A binder at this site had to satisfy charged, greasy and backbone groups lying side by side. The target, a cupin type-2 domain-containing protein from a Poribacteria bacterium, presented a strand with hydrophobic side chains and an exposed edge, flanked by loops rich in acidic residues. Binding effects and structures described here are model predictions, not experimental findings.

Target: MTFGTVYINPGQANPRHMHPNCEEIIYILSGRCDHQLGDEWHALEAGMMLRIPRGVDHCARNTGWDAVRMIIAYSAPDRETIFYDD

Starting antibody Fv: VH: QVQLQQSGPGLVKPSQTLSLTCGISGDSVSNTDATWNWLRQSPSRGLEWLGRTLYKSSWQNDYAVSMKSRITINPDTSRNQFSLQLNSVTPEDTAVYYCARRSLILDVKNKRDLLVWGRGTLVTVSS VL: QSVLTQPPSASGTPGQRVTISCSGSSSNDGDLLVNWYQQVPGKPPKLLIYYGKFRASGVSDRFSGSKSGTSASLAISGLQSEDEADYYCEAYDVINSTRVFGGGTKLTVL

Structure prediction before any mutation:
């Protein structure tokens, strides 16, 4: 298992990617973002969670005013990452 | 331009320990974006993943369930290599043994190799 | 331990399209994602397709992968005599944190 935190400034996003060997759970600590999950987009704010299945492309975009802080958990200690490079 | 150089004896007697070494050029065994793997192949069992070592803040090892009681994989940062030890071998351990580098991070546009293989070492377990 | 099942053999004639299946189990974390390898006798396996659909560097677009649930397929279009080889699928076993190979498929080009 891998556990961490992510911080995204207003107007920023992480690169679109997927993890072929693990699933991911995110929990929004503060702020709000639009989160891609495959072909879907989810508006997330503090207190919400999102489960990201293995192999599904995703990214988080902070379209809000405040920094986004989230807790992340991965089901494997050896997370693989495939970047799409949009 | 990562290359792997395998070495070790090709004949091992039953009940002894099989030992192989894989040297690395063009990368570091402590590269946090790679895993260092041992595999084998035999006619009776096909391809088998045996285990791996990787460095993430500390060294971590994972072994195939069937091999956990007999296998050790050791990194050596000073020689930039990693080794396989398989204890208590039987003739069923006769196989071609491969070392391999597996990338943890890949960019689909850059098309770097996910896997780099050694050339293989035939190890025969026989009296 | 996960088990990946492949047919032991497949065949086709030059110019045809051949598919090779790989069956496993799905998990709640997504579809079966497999890597596909080609192996010519006397050489190590060569990666063709990774994680269901991505083509490895230098691999012809005649090779393609697909996946659905518990199943994955390798397709070879425009079959050539050089495609005669053994083909393996491989997947990550999430439960054991290990990798598992299928038994292999011997492809014959007639």
């Amino acid at each position: 298992m891998t556990f961490g935190t992510v911080y995204i400034n207003p107007g920023q996003a992480n690169p679109r990617h997927m993890h072929p060997n693990c699933e991911e759970i995110i929990y929004i600590l503060s702020g709000r973002c639009d989160h891609q999950l495959g072909d879907e987009w989810h508006a997330l704010e503090a207190g919400m969670m999102l489960r990201i299945p293995r192999g599904v492309d995703h990214c988080a975009r902070n379209t809000g005013w405040d920094a986004v802080r989230m807790i992340i958990a991965y089901s494997a200690p050896d997370r693989e990452t495939i970047f799409y490079d949009d | 331009q990562v290359q792997l150089q395998q070495s070790g004896p090709g004949l091992v007697k039953p009940s002894q320990t099989l030992s192989l070494t894989c040297g690395i050029s063009g990368d570091s065994v402590s590269n946090t974006d790679a895993t260092w793997n041992w595999l084998r192949q035999s006619p009776s069992r096909g391809l088998e993943w045996l285990g791996r070592t990787l460095y993430k803040s500390s060294w971590q090892n994972d072994y195939a369930v069937s091999m956990k009681s007999r296998i050790t994989i050791n990194p050596d940062t000073s020689r930039n290599q990693f080794s396989l030890q398989l204890n208590s071998v039987t003739p069923e351990d006769t196989a071609v043994y491969y070392c391999a580098r597996r990338s943890l991070i890949l960019d689909v546009k850059n098309k770097r190799d996910l896997l780099v293989w050694g050339r293989g070492t035939l190890v025969t377990v026989s009296s | 331990q996960s088990v990946l099942t492949q047919p032991p053999s497949a065949s086709g004639t030059p110019g045809q399209r051949v598919t090779i299946s790989c069956s496993g189990s799905s998990s709640n974390d997504g579809d079966l994602l497999v890597n596909w390898y080609q192996q010519v006798p006397g050489k190590p396996p060569k990666l063709l397709i990774y994680y269901g659909k991505f083509r490895a560097s230098g691999v012809s677009d005649r090779f393609s992968g697909s996946k659905s649930g518990t199943s994955a397929s390798l397709a070879i279009s425009g079959l050539q005599s050089e495609d005669e080889a053994d083909y393996y699928c491989e997947a990550y076993d999430v439960i054991n944190s290990t990798r598992v190979f299928g038994g292999g498929t011997k492809l014959t080009v007639l």

Numbering runs sequentially along each chain. Antibody residues carry VH or VL, and unlabelled residues belong to the target. At the start, CDR-H3 paired its backbone with Thr81 and Phe83, while VH Arg52 and VL Asp29 formed salt bridges with Asp78 and Arg54, respectively.

The first round, VL D31N, was predicted to boost binding and became the running best. In CDR-L1, VL Asp31 had only grazed Arg54. The asparagine hydrogen-bonded to Arg54 through its backbone and to the backbone of Arg54 through its side chain, and VL Ser27 gained a bond to the same residue. An amide can donate a hydrogen bond where a carboxylate cannot, which probably helped.

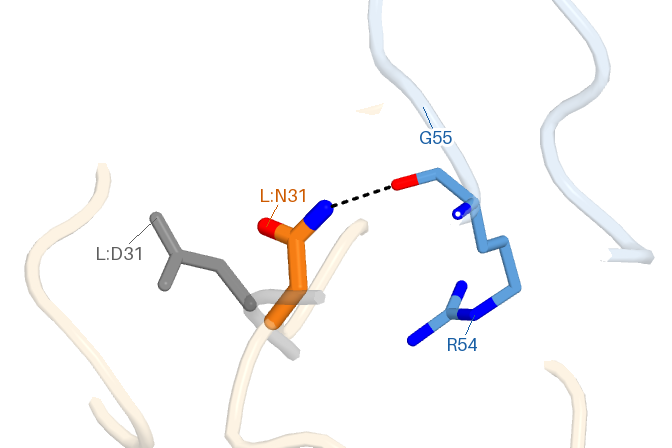
VL D31N beside Arg54 and Gly55, with the old side chain gray, the new one orange and target residues blue. Throughout, dashed lines are the polar contacts of just the one model drawn; only those that persist from model to model count as bonds in the text.

VL Y51N was predicted to diminish binding sharply and was dropped. In CDR-L2, VL Tyr51 had rested against Met18, Pro20 and Ile82 while hydrogen-bonding to Glu80. The variant could not be placed reliably on the target, but a short amide would probably struggle to cover that hydrophobic patch.

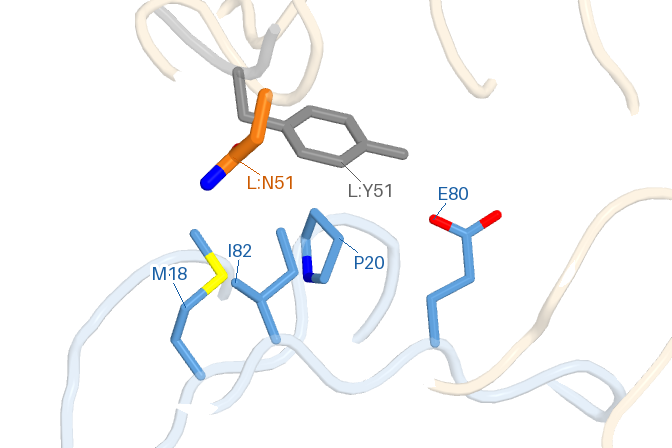
VL Y51N with Met18, Pro20, Glu80 and Ile82.

With VH L104R + VL Y92F, the antibody was predicted to bind more weakly, so neither was kept. In CDR-H3, VH Arg104 retained the backbone bond to Thr81 but traded leucine's packing on Glu80 for contact with Asp78 and a bond to the Arg79 backbone. It formed no salt bridge despite its acidic neighbours. In CDR-L3, VL Phe92 touched Asn21 as tyrosine had, and VH Arg52 lost its packing against Asp78.

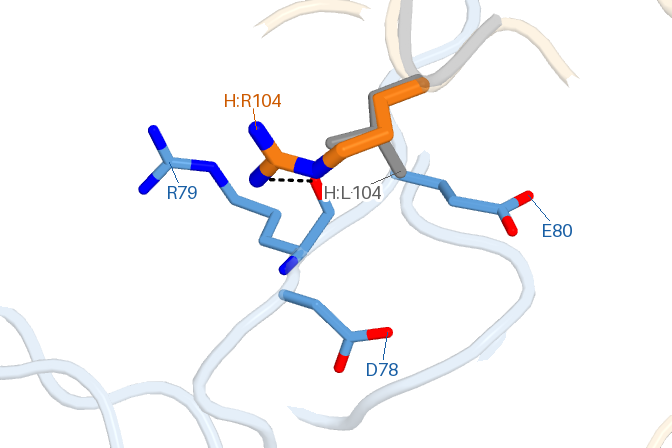
VH L104R with Asp78, Arg79 and Glu80.

VL Y51W was also predicted to diminish binding and was set aside. The indole kept contact with Pro20 and Ile82 and still bonded to Glu80, but it lost Met18. New packing elsewhere, including VL Phe54 on Ile82, did not compensate. An aromatic hydrogen-bond donor seemed to suit this spot, with tyrosine the closer fit.

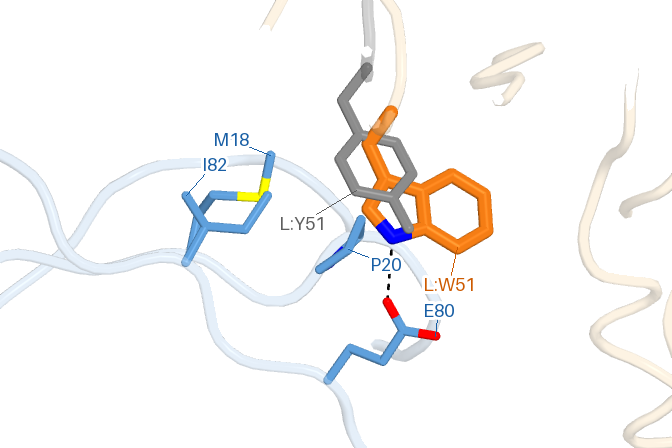
VL Y51W with Met18, Pro20, Glu80 and Ile82.

The next round, VH L104I + VL Y51M, was predicted to bind far more weakly and was discarded. Its placement was too uncertain to read contacts from. Methionine lacks both the ring and the hydroxyl of VL Tyr51, a plausible cause, although the branched VH Ile104 could have contributed.

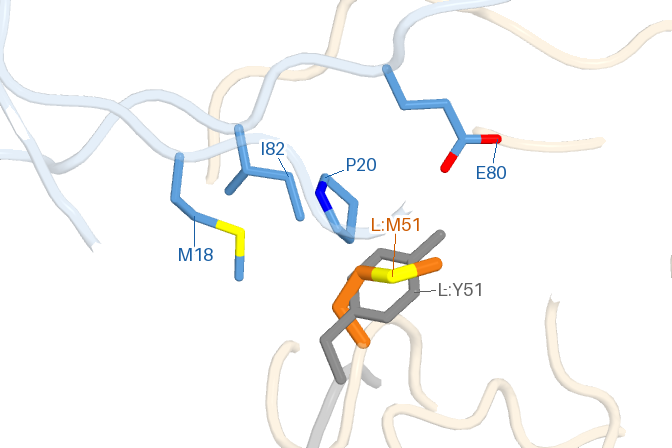
VL Y51M with Met18, Pro20, Glu80 and Ile82.

For VL Y51L + Y92F, the prediction was again much weaker binding, and the running best stood. No dependable binding geometry emerged. Leucine could supply a hydrophobic surface but no side-chain bond to Glu80. The result fitted a need for VL Tyr51, though the second substitution was not tested alone.

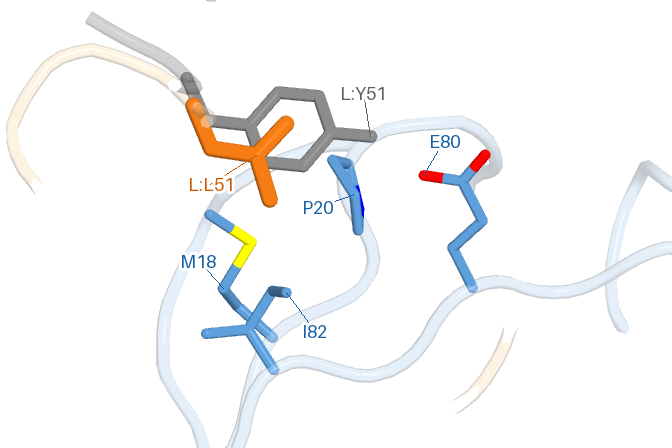
VL Y51L with Met18, Pro20, Glu80 and Ile82.

VH R52W + L104I was predicted to diminish binding and was not retained. VH Ile104 reproduced leucine's contacts with Glu80 and Thr81. In CDR-H2, VH Trp52 lay against Pro77 and Asp78 and hydrogen-bonded to the latter, but arginine's salt bridge was gone. That lost charge pairing was the likelier cost.

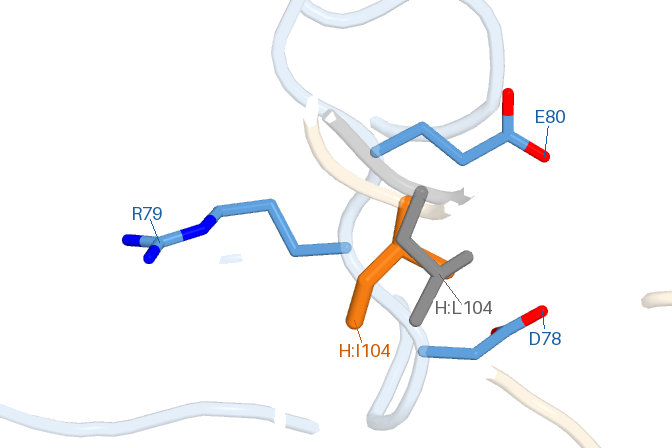
VH L104I with Asp78, Arg79 and Glu80.

VH L106I + D107F was predicted to bind more tightly, and both were carried forward. VH Ile106 preserved the backbone bonds to Thr81 and Phe83 and packed against Ile82, which leucine had not done in the running best. VH Phe107 kept contact with Phe83 while removing a negative charge from beside Asp85. Better packing, less repulsion or both could explain the gain.

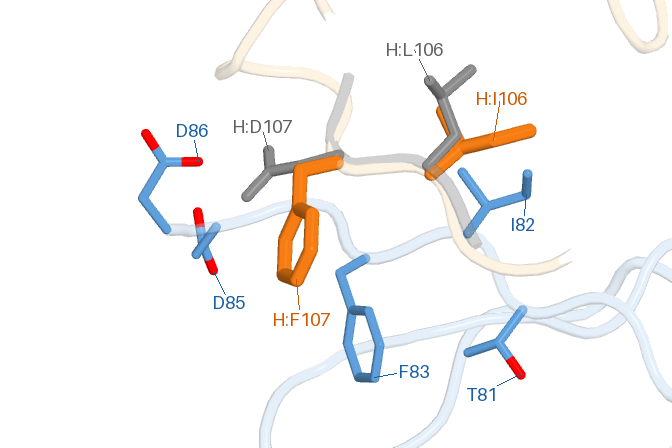
VH L106I + D107F with Thr81, Ile82, Phe83, Asp85 and Asp86.

In CDR-L3, VL Y92H + S97N was predicted to boost binding, giving a new running best. VL His92 touched Asn21 just as tyrosine had. VL Ser97 had made no lasting contact, whereas the longer asparagine hydrogen-bonded to Asp78, although VH Arg52 lost packing there. The added bond was a plausible source of the benefit, but the pair was tested only together.

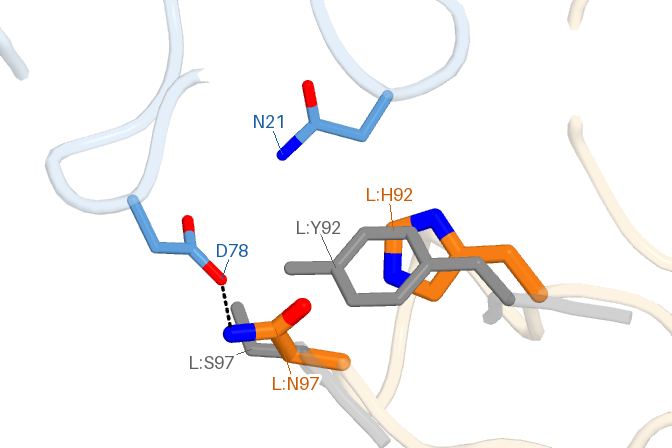
VL Y92H + S97N with Asn21 and Asp78.

Weaker binding was predicted for VH I106L + VL L33N, which was rejected. Restoring VH Leu106 gave up the packing on Ile82, and in CDR-L1, VL Asn33 lost leucine's contact with Pro20. VL Asn31 also released Arg54, and VL His92 left Asn21. A new VH Arg102 salt bridge to Glu80 and VL Tyr50 packing on Ile82 apparently could not offset these losses.

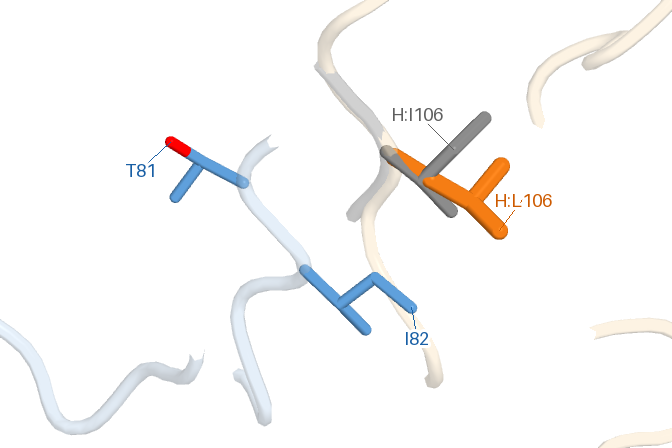
VH I106L with Thr81 and Ile82.

VH K111P + R112K was predicted to leave binding about the same and was not adopted. Both positions lay in CDR-H3, but neither engaged the target consistently before or after, so the loop appeared to tolerate these changes.

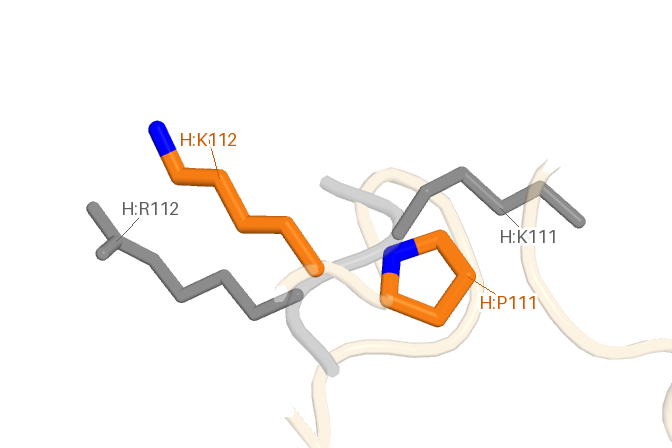
VH K111P + R112K, with no target residue close enough to be drawn.

With VH T35S + L114P, the antibody was predicted to bind more tightly, and it became the running best. Neither position, in CDR-H1 and CDR-H3 respectively, had a persistent target contact in either form. However, VH Gln60 now packed against Asp78 and hydrogen-bonded to it. The substitutions may have adjusted the loops indirectly, but the contacts did not show how.

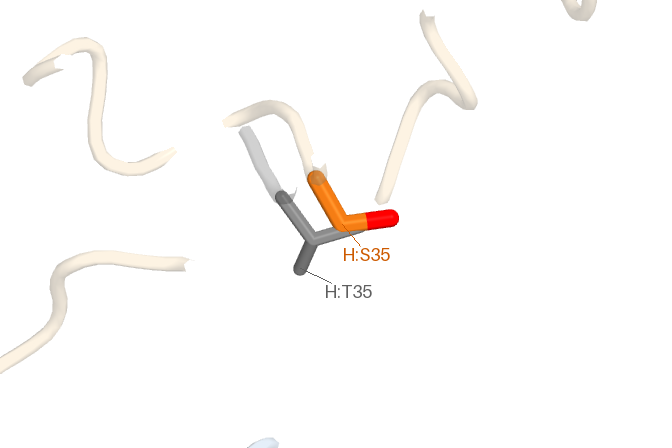
VH T35S, with no target residue close enough to be drawn.

VH R52G was predicted to diminish binding greatly and was dropped. Glycine removed the salt bridge to Asp78, while VH Gln60 lost its hold on that residue and VH Leu104 its packing on Glu80. A VL Arg99 salt bridge to Glu80 did not rescue the design. Tested alone, this substitution suggested that VH Arg52 supported neighbouring contacts as well as supplying charge.

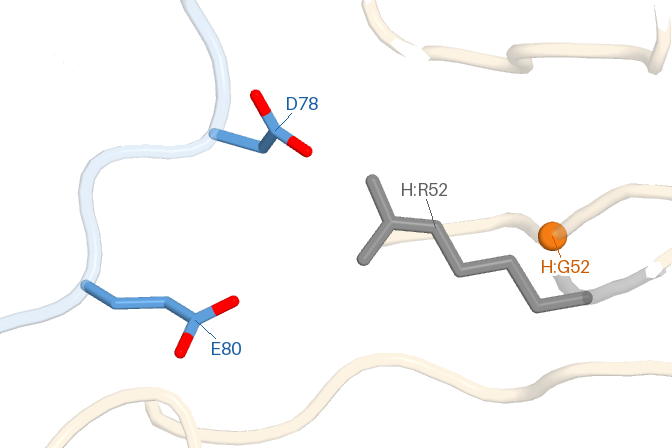
VH R52G with Asp78 and Glu80.

The pair VH L54F + VL N31S was predicted to bind much more weakly and was left behind. In CDR-H2, VH Phe54 lay against Asp78 as leucine had, but VH Gln60 lost its contacts there, perhaps displaced by the ring. VL Ser31 kept its backbone bond to Arg54 but lacked asparagine's side-chain bond. Either loss could have mattered.

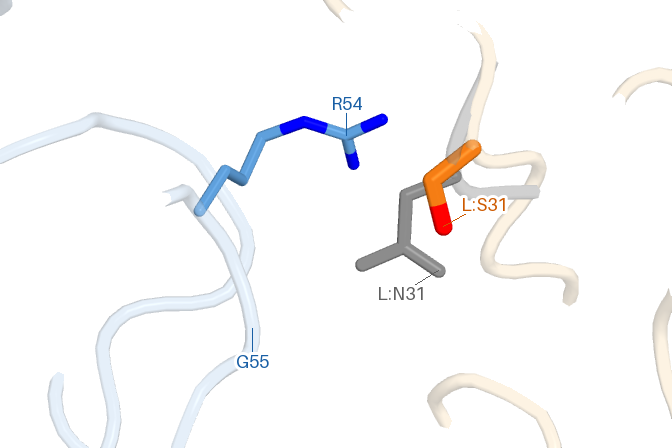
VL N31S with Arg54 and Gly55.

Little change in binding was predicted for VH I105T, so isoleucine stayed. Threonine packed against Phe83 in the same way, suggesting that a smaller, more polar branched side chain sufficed at this CDR-H3 position.

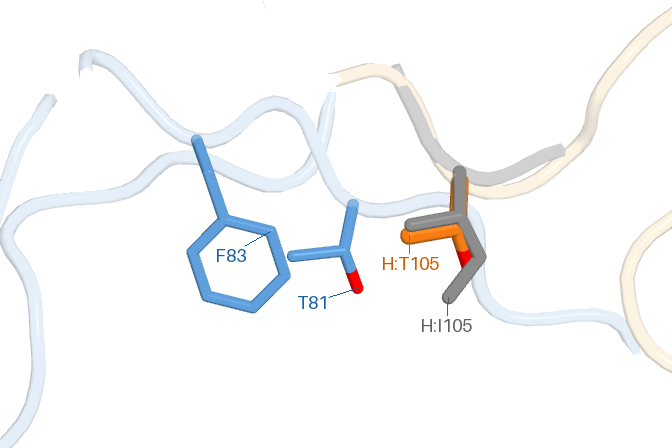
VH I105T with Thr81 and Phe83.

VH F107P + VL L33E was predicted to diminish binding severely and was discarded. VH Pro107 scarcely reached Phe83, VL Glu33 lost leucine's contact with Pro20, and the antibody shifted on the target. Proline may have distorted the segment that paired with the target strand, while a carboxylate was probably a poor partner for the nonpolar ring of Pro20.

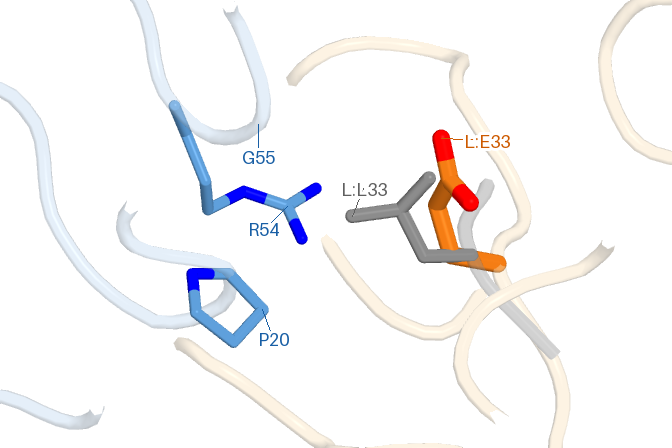
VL L33E with Pro20, Arg54 and Gly55.

For VL L33K + N97Q, far weaker binding was predicted, and the running best was retained. VL Lys33 left Pro20 and only brushed Met18 and Gly55. VL Gln97 settled against Ala76 and Pro77 instead of bonding to Asp78, perhaps because it was too long. VH Gln60 also lost Asp78, and gains such as a VL Arg99 salt bridge to Glu80 did not make up the difference.

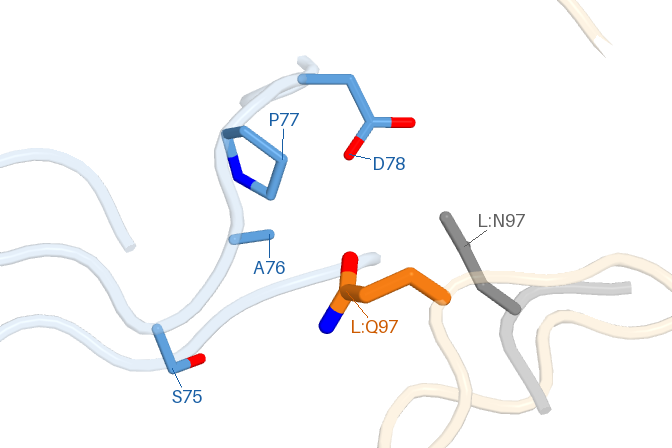
VL N97Q with Ser75, Ala76, Pro77 and Asp78.

The best design overall carried VH T35S + L106I + D107F + L114P and VL D31N + Y92H + S97N. It was predicted to bind far more tightly than the starting antibody, with a confidently modelled interface.

Final design: VH: QVQLQQSGPGLVKPSQTLSLTCGISGDSVSNTDASWNWLRQSPSRGLEWLGRTLYKSSWQNDYAVSMKSRITINPDTSRNQFSLQLNSVTPEDTAVYYCARRSLIIFVKNKRDPLVWGRGTLVTVSS VL: QSVLTQPPSASGTPGQRVTISCSGSSSNDGNLLVNWYQQVPGKPPKLLIYYGKFRASGVSDRFSGSKSGTSASLAISGLQSEDEADYYCEAHDVINNTRVFGGGTKLTVL

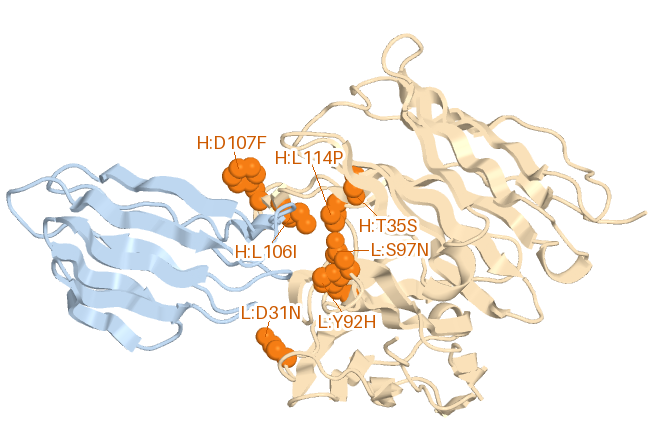
The whole final complex, with the target pale blue, the antibody pale orange and side chains that differ from the start shown as orange spheres.

For this target, the predictions favored a CDR-H3 backbone paired with Thr81 and Phe83, with hydrophobic side chains such as VH Ile106 and VH Phe107 covering Ile82 and Phe83. They favored tyrosine at VL position 51, spanning Met18, Pro20 and Ile82 while bonding to Glu80, and leucine at VL position 33 against Pro20. Asp78 was best served by the positive charge of VH Arg52 and the amides of VH Gln60 and VL Asn97, and Arg54 by the acidic VL Asp29 alongside the neutral VL Asn31.

The clearest things to avoid were replacing VL Tyr51 and removing VH Arg52. On evidence from paired substitutions only, the predictions also argued against polar or charged residues at VL position 33, an acid or proline at VH position 107, and changing the length of the asparagines at VL positions 31 and 97.